# Side-chain replacements in a minibinder against YraA

The target is the putative cysteine protease YraA.

Target sequence: MSNLSGKSAAVLVEKFYEDLELWYPVYRLREAGCDVKIVGPRAGETYASKHGYPAKSDVAAADVKAEDFDLVVIPGGYSPDHMRRTPAMVELVARAASLGKVVAAICHGPWMLCSARCIKGRNITGFFAIRDDVENAGGVWQDGACVRDGNLVTSRTPEDLPAFMQGIFATLSDRP

Starting minibinder sequence: GEEEIEEAMFKKMAKQFKKRAGELEEKYEALGPEEFSLENETEEAMALYEQIFREAMEEVDAEQ

This is the structural model for those sequences.
């Protein structure tokens, strides 16, 4: 199993998140020893998944710095459409990407990468219906369970979560 | 290897989350909107998530 002791991750939250795309990474990262913060628009607030399941944020995006994380994870569902309405959420992603931190996005999560303007020329996958958005933001669409391009890790649907996590662990291992 | 372990873990968690989503929907229907509160369910849900993950881990470990 991967060992992430001493590493920190931000897992983004907003309403209508896909349950597994948020919780599977949270618990897998914690099991590996990573310090995980669930980051939303506001601290301590409960956000309902697309199935009504609650997730409570640890901290607001405006109150953290990308410099303090090794990894940012962007779950899908309809959550990324709500996230990108909050400038601090987009700014966290943009700054993390520019610093070379690992930024991982699944399903509709790459909408946040489009808003963060960090994918020009980069190999990206995601939920098939957002392909046009990714390409219009300058990304190079690839179809695969996990697409790694430098510090970017992307996947398509919950069934890709095993490959997504392996891609995250491999990409973190590649970084100093 | 690690990929098969990851897939087994994911499948067990996915099964439990689907079951629990159905139970939450049934609870909402039984209580109605004025009695159901997402904030009241949050701490119990968080403890349940940890239990689901731990049980999936134990099952995968026992199968190895």
């Amino acid at each position: 199993m991967s060992n992430l002791s001493g590493k920190s991750a931000a897992v983004l939250v907003e309403k209508f998140y896909e349950d597994l795309e948020l919780w599977y990474p949270v618990y897998r990262l914690r099991e590996a020893g990573c310090d995980v913060k669930i980051v939303g628009p506001r601290a301590g607030e409960t956000y309902a998944s697309k199935h009504g399941y609650p997730a409570k944020s640890d901290v607001a995006a405006a109150d953290v710095k990308a410099e303090d994380f090794d990894l940012v994870v962007i779950p899908g569902g309809y959550s990324p459409d709500h996230m990108r309405r909050t400038p601090a959420m987009v700014e966290l992603v943009a700054r993390a990407a520019s610093l070379g931190k690992v930024v991982a996005a699944i399903c509709h999560g790459p909408w946040m990468l489009c808003s963060a303007r960090c994918i020009k020329g980069r190999n990206i996958t995601g939920f098939f219906a957002i392909r046009d958005d990714v390409e219009n933001a300058g990304g190079v669409w690839q179809d695969g369970a996990c697409v790694r391009d430098g510090n970017l890790v992307t996947s398509r649907t919950p069934e890709d979560l095993p490959a997504f996590m392996q891609g995250i662990f491999a990409t973190l291992s590649d970084r100093p | 290897g690690e990929e098969e372990i990851e897939e087994a873990m994911f499948k067990k968690m996915a099964k439990q989350f689907k079951k629990r989503a159905g139970e939450l929907e049934e609870k909402y229907e039984a209580l109605g909107p004025e009695e159901f509160s997402l904030e009241n369910e949050t701490e119990e849900a968080m403890a349940l998530y940890e239990q689901i993950f731990r049980e999936a881990m134990e099952e995968v470990d026992a199968e190895q």

All structures here are computed, so every effect on binding is a prediction rather than a measurement.

## Step 1: Met13Phe

Met13, in the binder's first helix, rests against target Tyr24. Following Met13Phe, predicted binding is greatly enhanced. The phenylalanine keeps that contact and also reaches target Leu20 and Trp23, probably because a broad ring covers this nonpolar patch better than a slender thioether. The variant becomes the parent sequence, the best design so far, on which the next replacement is made and judged.

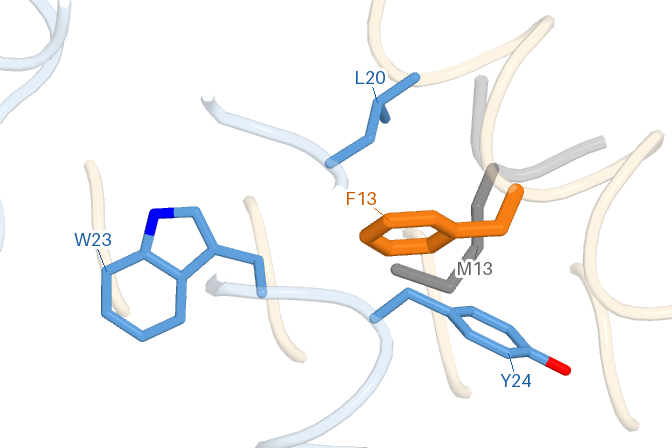
Met13Phe beside target Leu20, Trp23 and Tyr24, with the old side chain gray, the new one orange and target residues blue. Only one of the repeated predictions is pictured each time, with dashes for its possible hydrogen bonds; a bond that most other predictions lack is treated as absent in the text.

## Step 2: Phe10Asn

One turn earlier, binder Phe10 lies among target Leu20, Tyr24, Pro158, Leu161 and Pro162. Under Phe10Asn, the interface is expected to become much weaker, and Phe10 stays. The variant cannot be placed reliably on the target, so its contacts are unknown. A small polar amide is presumably a poor match for such hydrophobic surroundings.

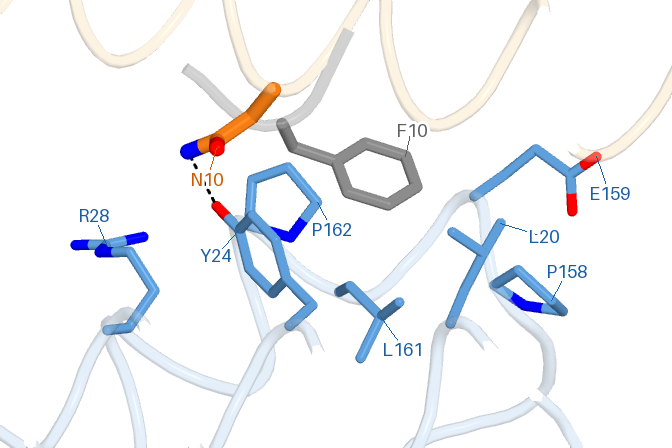
Phe10Asn with target Leu20, Tyr24, Pro158, Leu161 and Pro162.

## Step 3: Tyr49Leu

Tyr49, in the binder's second helix, contacts target Trp23 and Tyr27 and hydrogen-bonds to the backbone of target Pro54. With Tyr49Leu, predicted binding stays roughly where it was, and the parent sequence is retained. Leucine loses the hydrogen bond but keeps both aromatic neighbors and adds target Tyr53, which binder Ala45 now also engages. These gains may offset the loss.

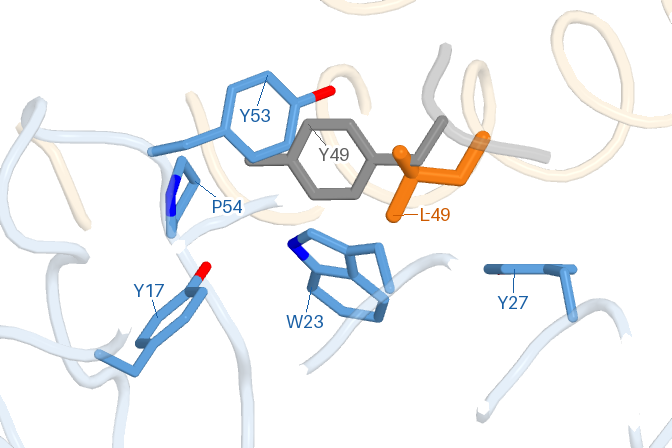
Tyr49Leu among target Trp23, Tyr27, Tyr53 and Pro54.

## Step 4: Glu3Gln

Glu3, near the binder's amino terminus, only grazes target Gln166. The Glu3Gln replacement is essentially neutral with respect to predicted affinity and is not kept. Glutamine brushes target Pro162, Ala163 and Gln166, contacts that seem too marginal for the loss of charge to matter.

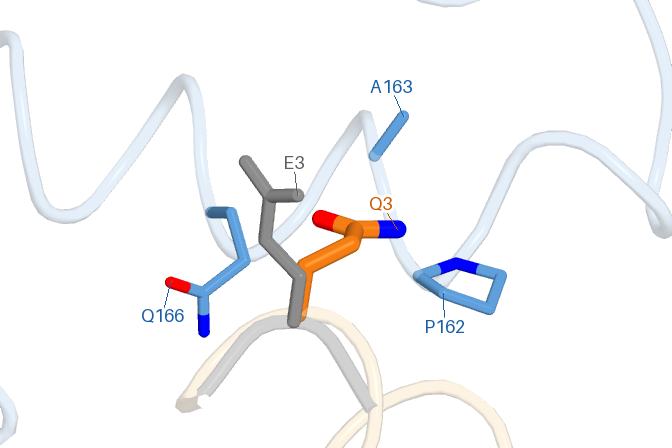
Glu3Gln near target Pro162, Ala163 and Gln166.

## Step 5: Lys27Glu

Lys27, in the binder's first helix, has no consistent contact with the target. Carrying Lys27Glu, the binder is predicted to bind far more loosely, so lysine remains. Glutamate finds no steady partner either, while contacts change elsewhere, including loss of the hydrogen bond between binder Thr42 and target Thr46. Direct contacts do not explain the result; the charge reversal may unsettle an already acidic binder.

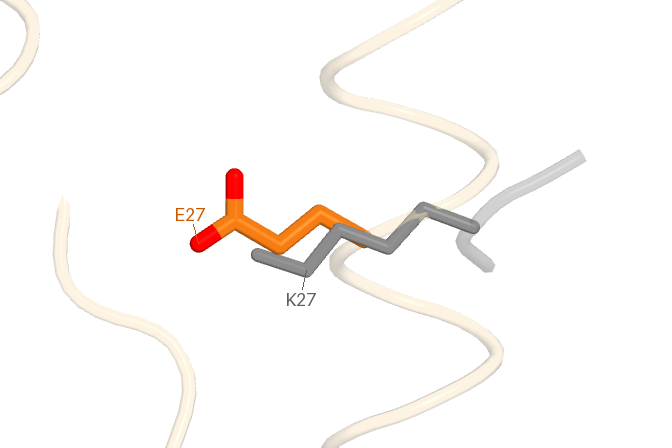
Lys27Glu, with no target residue near enough to be drawn.

## Step 6: Met9Leu

Met9, in the binder's first helix, makes only glancing contact with target Tyr24. Following Met9Leu, the target is expected to be bound better than by the parent sequence. Leucine settles against Tyr24, suggesting that its branched, less flexible side chain offers the ring a steadier nonpolar surface. Leu9 joins Phe13 in the parent sequence.

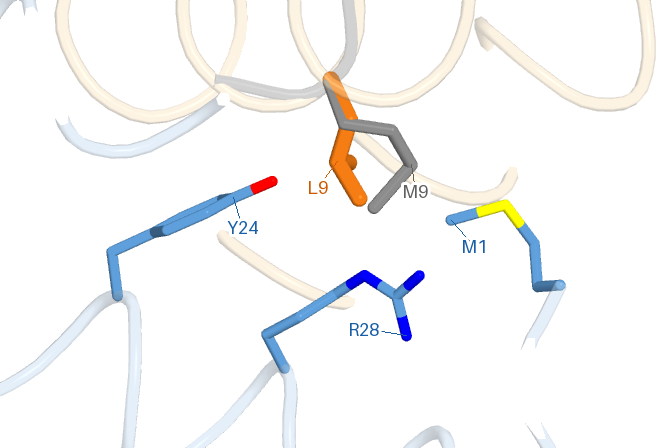
Met9Leu with target Met1, Tyr24 and Arg28.

## Step 7: Met57Arg

Late in the second helix, binder Met57 lies against target Glu31. Following Met57Arg, computed binding is practically unaltered, and methionine is kept. Arginine preserves the contact and forms a salt bridge with Glu31, but it also approaches the positively charged target Arg28. Attraction and repulsion may roughly cancel.

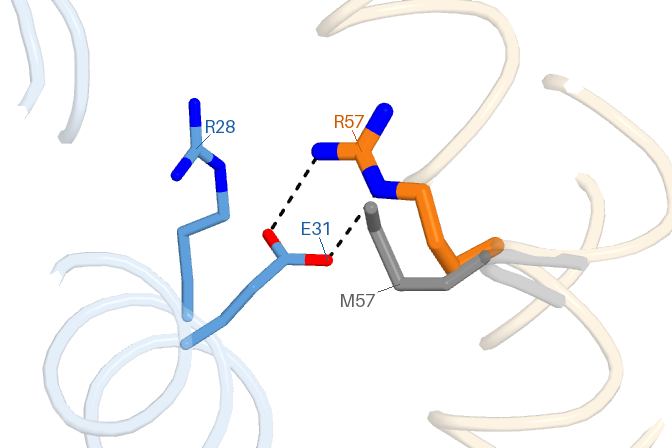
Met57Arg beside target Arg28 and Glu31.

## Step 8: Phe10Tyr

This replacement adds a hydroxyl to the binder ring enclosed by target Leu20, Tyr24, Pro158, Leu161 and Pro162. Under Phe10Tyr, the modelled interface becomes neither appreciably stronger nor weaker, and the parent sequence stands. Tyrosine retains these contacts and hydrogen-bonds to the backbone of Pro158. The ring appears to be what counts, with the new bond perhaps only repaying the cost of taking the hydroxyl out of water.

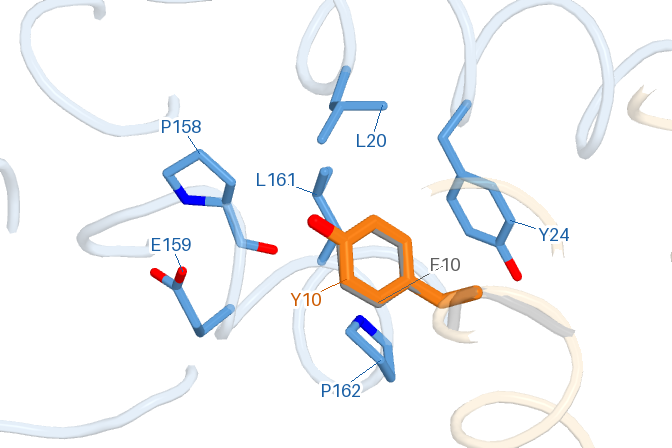
Phe10Tyr among target Leu20, Tyr24, Pro158, Leu161 and Pro162.

## Step 9: Ala14Leu

Ala14, in the binder's first helix, sets its methyl group against target Leu20. With Ala14Leu, predicted binding goes down sharply, and the variant is set aside. Leucine still touches Leu20, but binder Phe10 loses that residue and binder Phe13 loses target Trp23. The added bulk probably keeps the neighboring rings from seating fully.

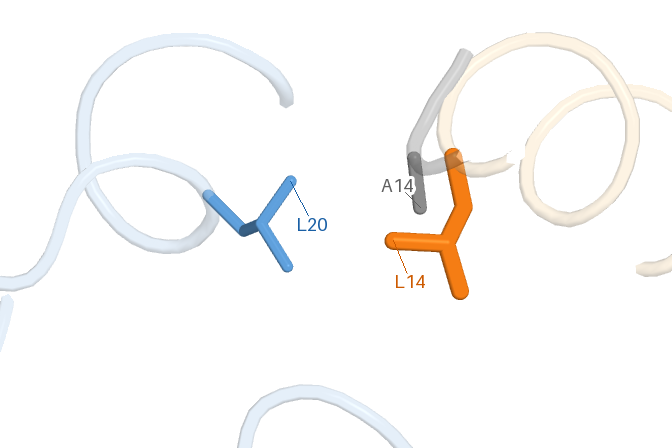
Ala14Leu next to target Leu20.

## Step 10: Tyr49Arg

Binder Tyr49 spans target Trp23, Tyr27 and the Pro54 backbone. The Tyr49Arg replacement greatly reduces predicted affinity and is discarded. Arginine contacts target Trp23, Tyr27 and Tyr53 and hydrogen-bonds to both tyrosines, while binder Met46 loses its contact with Trp23 and its backbone hydrogen bond to Tyr27. Partly burying a charge here, and disturbing Met46, may cost more than the new bonds return.

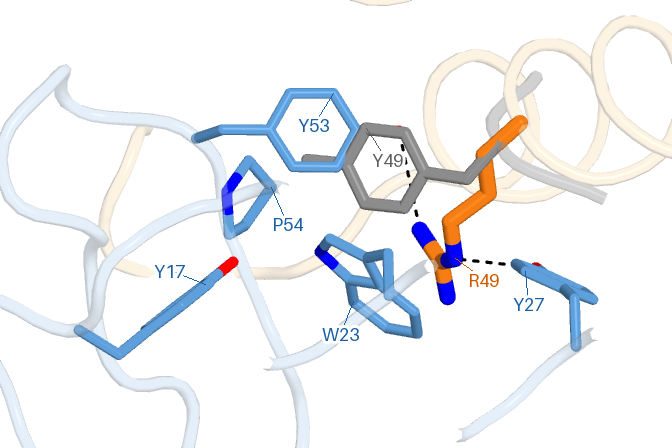
Tyr49Arg with target Trp23, Tyr27, Tyr53 and Pro54.

## Step 11: Glu50Phe

Glu50, in the binder's second helix, leans on target Tyr27. The Glu50Phe variant is predicted to hold the target much more loosely, so glutamate stays. Phenylalanine merely skims Tyr27. The rigid ring seems unable to lie where the flexible glutamate does, although that alone hardly explains so large an effect.

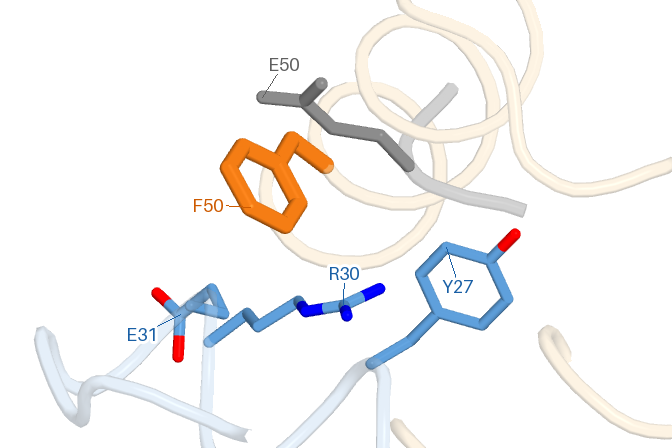
Glu50Phe near target Tyr27, Arg30 and Glu31, with the old binder superposed on the new pose.

## Step 12: Phe53Gln

Phe53, in the binder's second helix, contacts target Tyr24, Tyr27, Arg28 and Glu31. Following Phe53Gln, the target is expected to be bound far worse than by the parent sequence, which is retained. No dependable bound arrangement emerges. A plausible reading is that a polar amide cannot stand in for a flat hydrophobic face along this target helix.

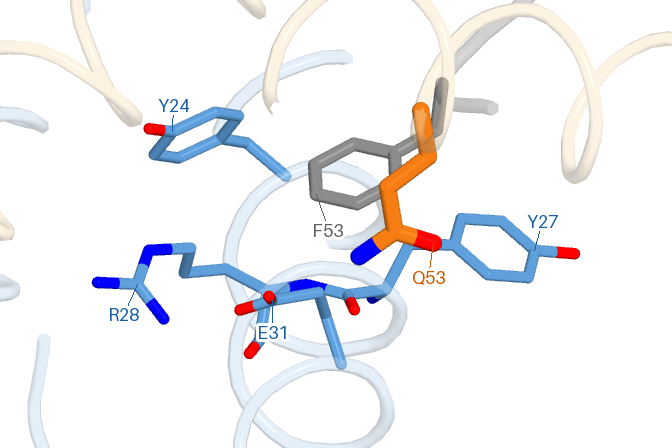
Phe53Gln superposed on the earlier design's pose, with target Tyr24, Tyr27, Arg28 and Glu31.

## Step 13: Phe53Val

Here a small nonpolar side chain replaces the same binder ring, which stretches from target Tyr24 to Glu31. Following Phe53Val, modelled binding is greatly reduced, and Phe53 is kept. Valine only just reaches Glu31, and binder Leu9 loses its contact with Tyr24. Hydrophobic character without sufficient reach appears inadequate.

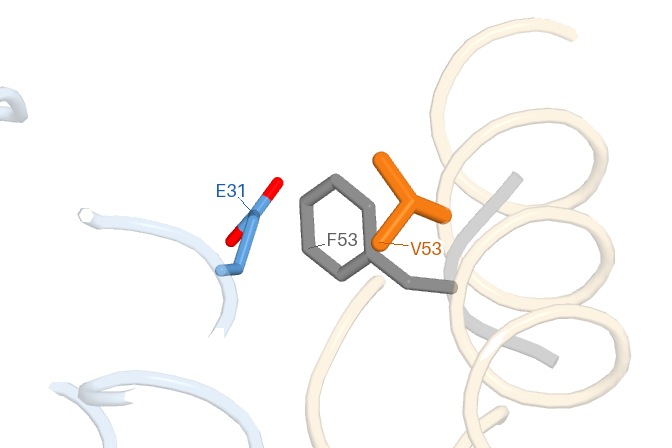
Phe53Val beside target Glu31, with the old binder superposed on the new pose.

## Step 14: Met46Arg

Met46, in the binder's second helix, touches target Trp23, Ala55 and Lys56, and its backbone hydrogen-bonds to target Tyr27. Under Met46Arg, the interface is predicted to become weaker, and the parent sequence is unchanged. Of these interactions, only the backbone bond survives. A charged guanidinium probably suits this largely nonpolar spot poorly, especially with Lys56 nearby.

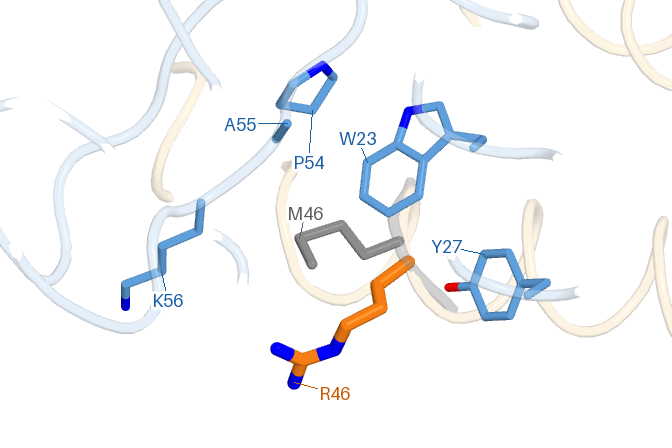
Met46Arg among target Trp23, Tyr27, Ala55 and Lys56.

## Step 15: Met57Val

This step shortens the binder side chain that rests on target Glu31. With Met57Val, computed binding stays about level, and the replacement is not carried forward. Valine makes only faint contact with Glu31. Together with the arginine variant, this suggests that binder position 57 contributes little.

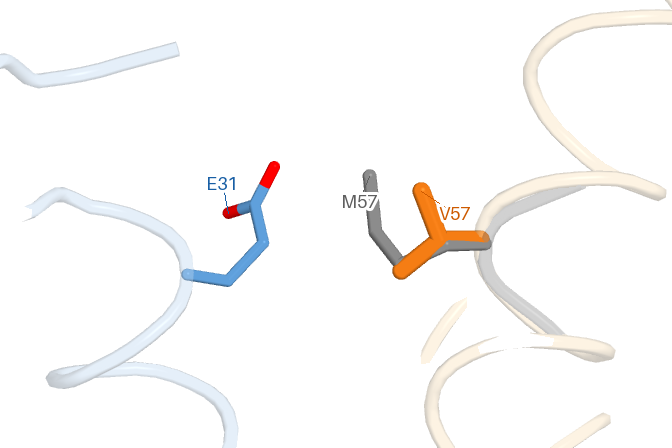
Met57Val next to target Glu31.

## Step 16: Ala21Asp

Ala21, in the binder's first helix, sits against target Tyr53. The Ala21Asp replacement reduces predicted affinity, so alanine remains. Aspartate trades that packing for a hydrogen bond from its own backbone to Tyr53. Binder Phe17 and Glu25 also lose the tyrosine, although binder Arg20 and Leu24 gain contact with it. A carboxylate beside the ring may force a less favorable fit.

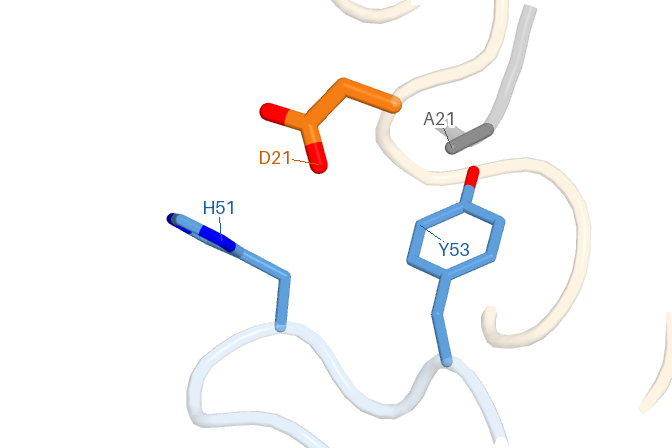
Ala21Asp with target His51 and Tyr53, the old binder superposed on the new pose.

## Step 17: Glu25Lys

One turn further along, binder Glu25 also touches target Tyr53. Bearing Glu25Lys, the binder is predicted to bind more tightly. Lysine lies against target Gly52 and Tyr53 and hydrogen-bonds to the Gly52 backbone, while binder Glu41 gains contact with target Pro54. The likely advantage is that lysine can donate a hydrogen bond to a backbone carbonyl, which glutamate cannot. Lys25 enters the parent sequence.

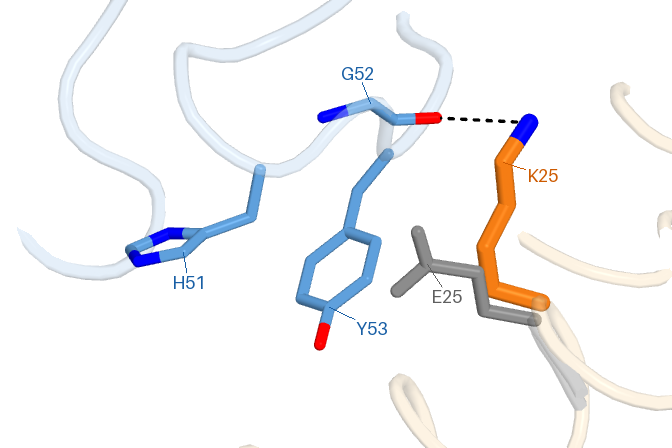
Glu25Lys beside target His51, Gly52 and Tyr53.

## Step 18: Tyr49Ile

Binder Tyr49 still contacts target Trp23 and Tyr27 and bonds to the Pro54 backbone. Following Tyr49Ile, the target is expected to be bound worse than by the parent sequence, and tyrosine stays. Isoleucine touches target Trp23, Tyr27 and Tyr53, as leucine does, but binder Lys25 and Glu41 lose their newly gained packing. Branching close to the backbone may fit less well, although leucine was assessed before Lys25 was present, so shape is not the only possible cause.

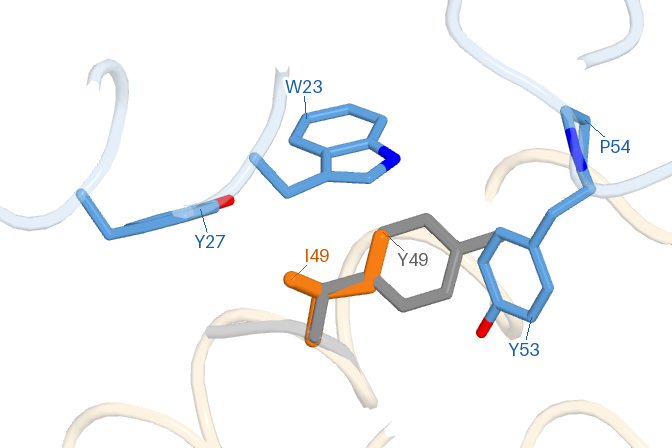
Tyr49Ile among target Trp23, Tyr27, Tyr53 and Pro54.

## Step 19: Phe53Leu

Leucine now replaces the binder ring that covers target Tyr24, Tyr27, Arg28 and Glu31. Following Phe53Leu, predicted binding is strongly reduced, and the variant is dropped. Leucine retains only Glu31, and the binder shifts on the target. Since glutamine and valine also fare poorly, the position seems to need the breadth of an aromatic ring.

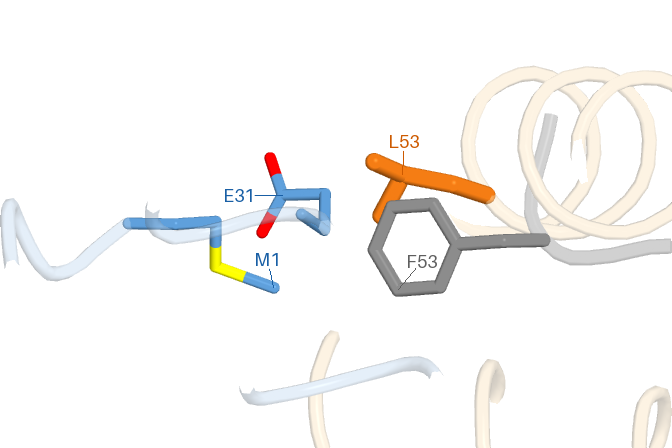
Phe53Leu with target Met1 and Glu31, the old binder superposed on the new pose.

## The Met9Leu/Met13Phe/Glu25Lys design

The best design overall has the sequence: GEEEIEEALFKKFAKQFKKRAGELKEKYEALGPEEFSLENETEEAMALYEQIFREAMEEVDAEQ

It is predicted to bind far better than the starting minibinder, and its interface is modelled with confidence. Of its three replacements, Met13Phe gives the largest predicted gain over its own parent sequence.

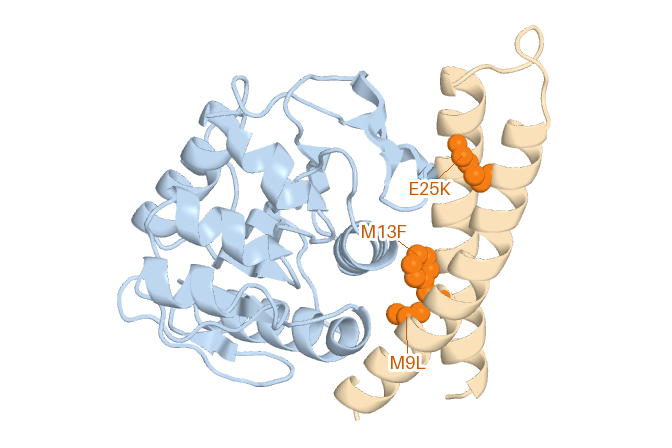
The whole final complex, with the target pale blue, the binder pale orange and the Met9Leu/Met13Phe/Glu25Lys side chains as orange spheres.

## What the predictions favor in a YraA binder

The predictions favor broad nonpolar coverage of the target helix bearing Leu20, Trp23, Tyr24 and Tyr27. On the binder, this means an aromatic ring at position 10, where phenylalanine and tyrosine serve about equally, phenylalanine at 13 and 53, and leucine at 9. Binder Phe17 shares this surface, and binder Glu6 forms a salt bridge with target Arg28, but neither is tested by replacement.

Around these residues, the favored binder keeps alanine at 14 and 21, methionine at 46 and glutamate at 50. Position 49 accepts tyrosine or, in the one background examined, leucine. Lysine at 25 extends the interface to the backbone of target Gly52, and lysine at 27 is preferred to glutamate despite having no steady target partner. Binder positions 3 and 57 tolerate the replacements tried.

The changes to avoid, by these predictions, are shrinking the rings at binder positions 10 and 53, adding bulk at 14, and introducing aspartate at 21, arginine at 46 or 49, isoleucine at 49 or phenylalanine at 50. An extra hydrogen bond or salt bridge does not by itself ensure better predicted binding; every replacement carried forward also packs more fully against the target.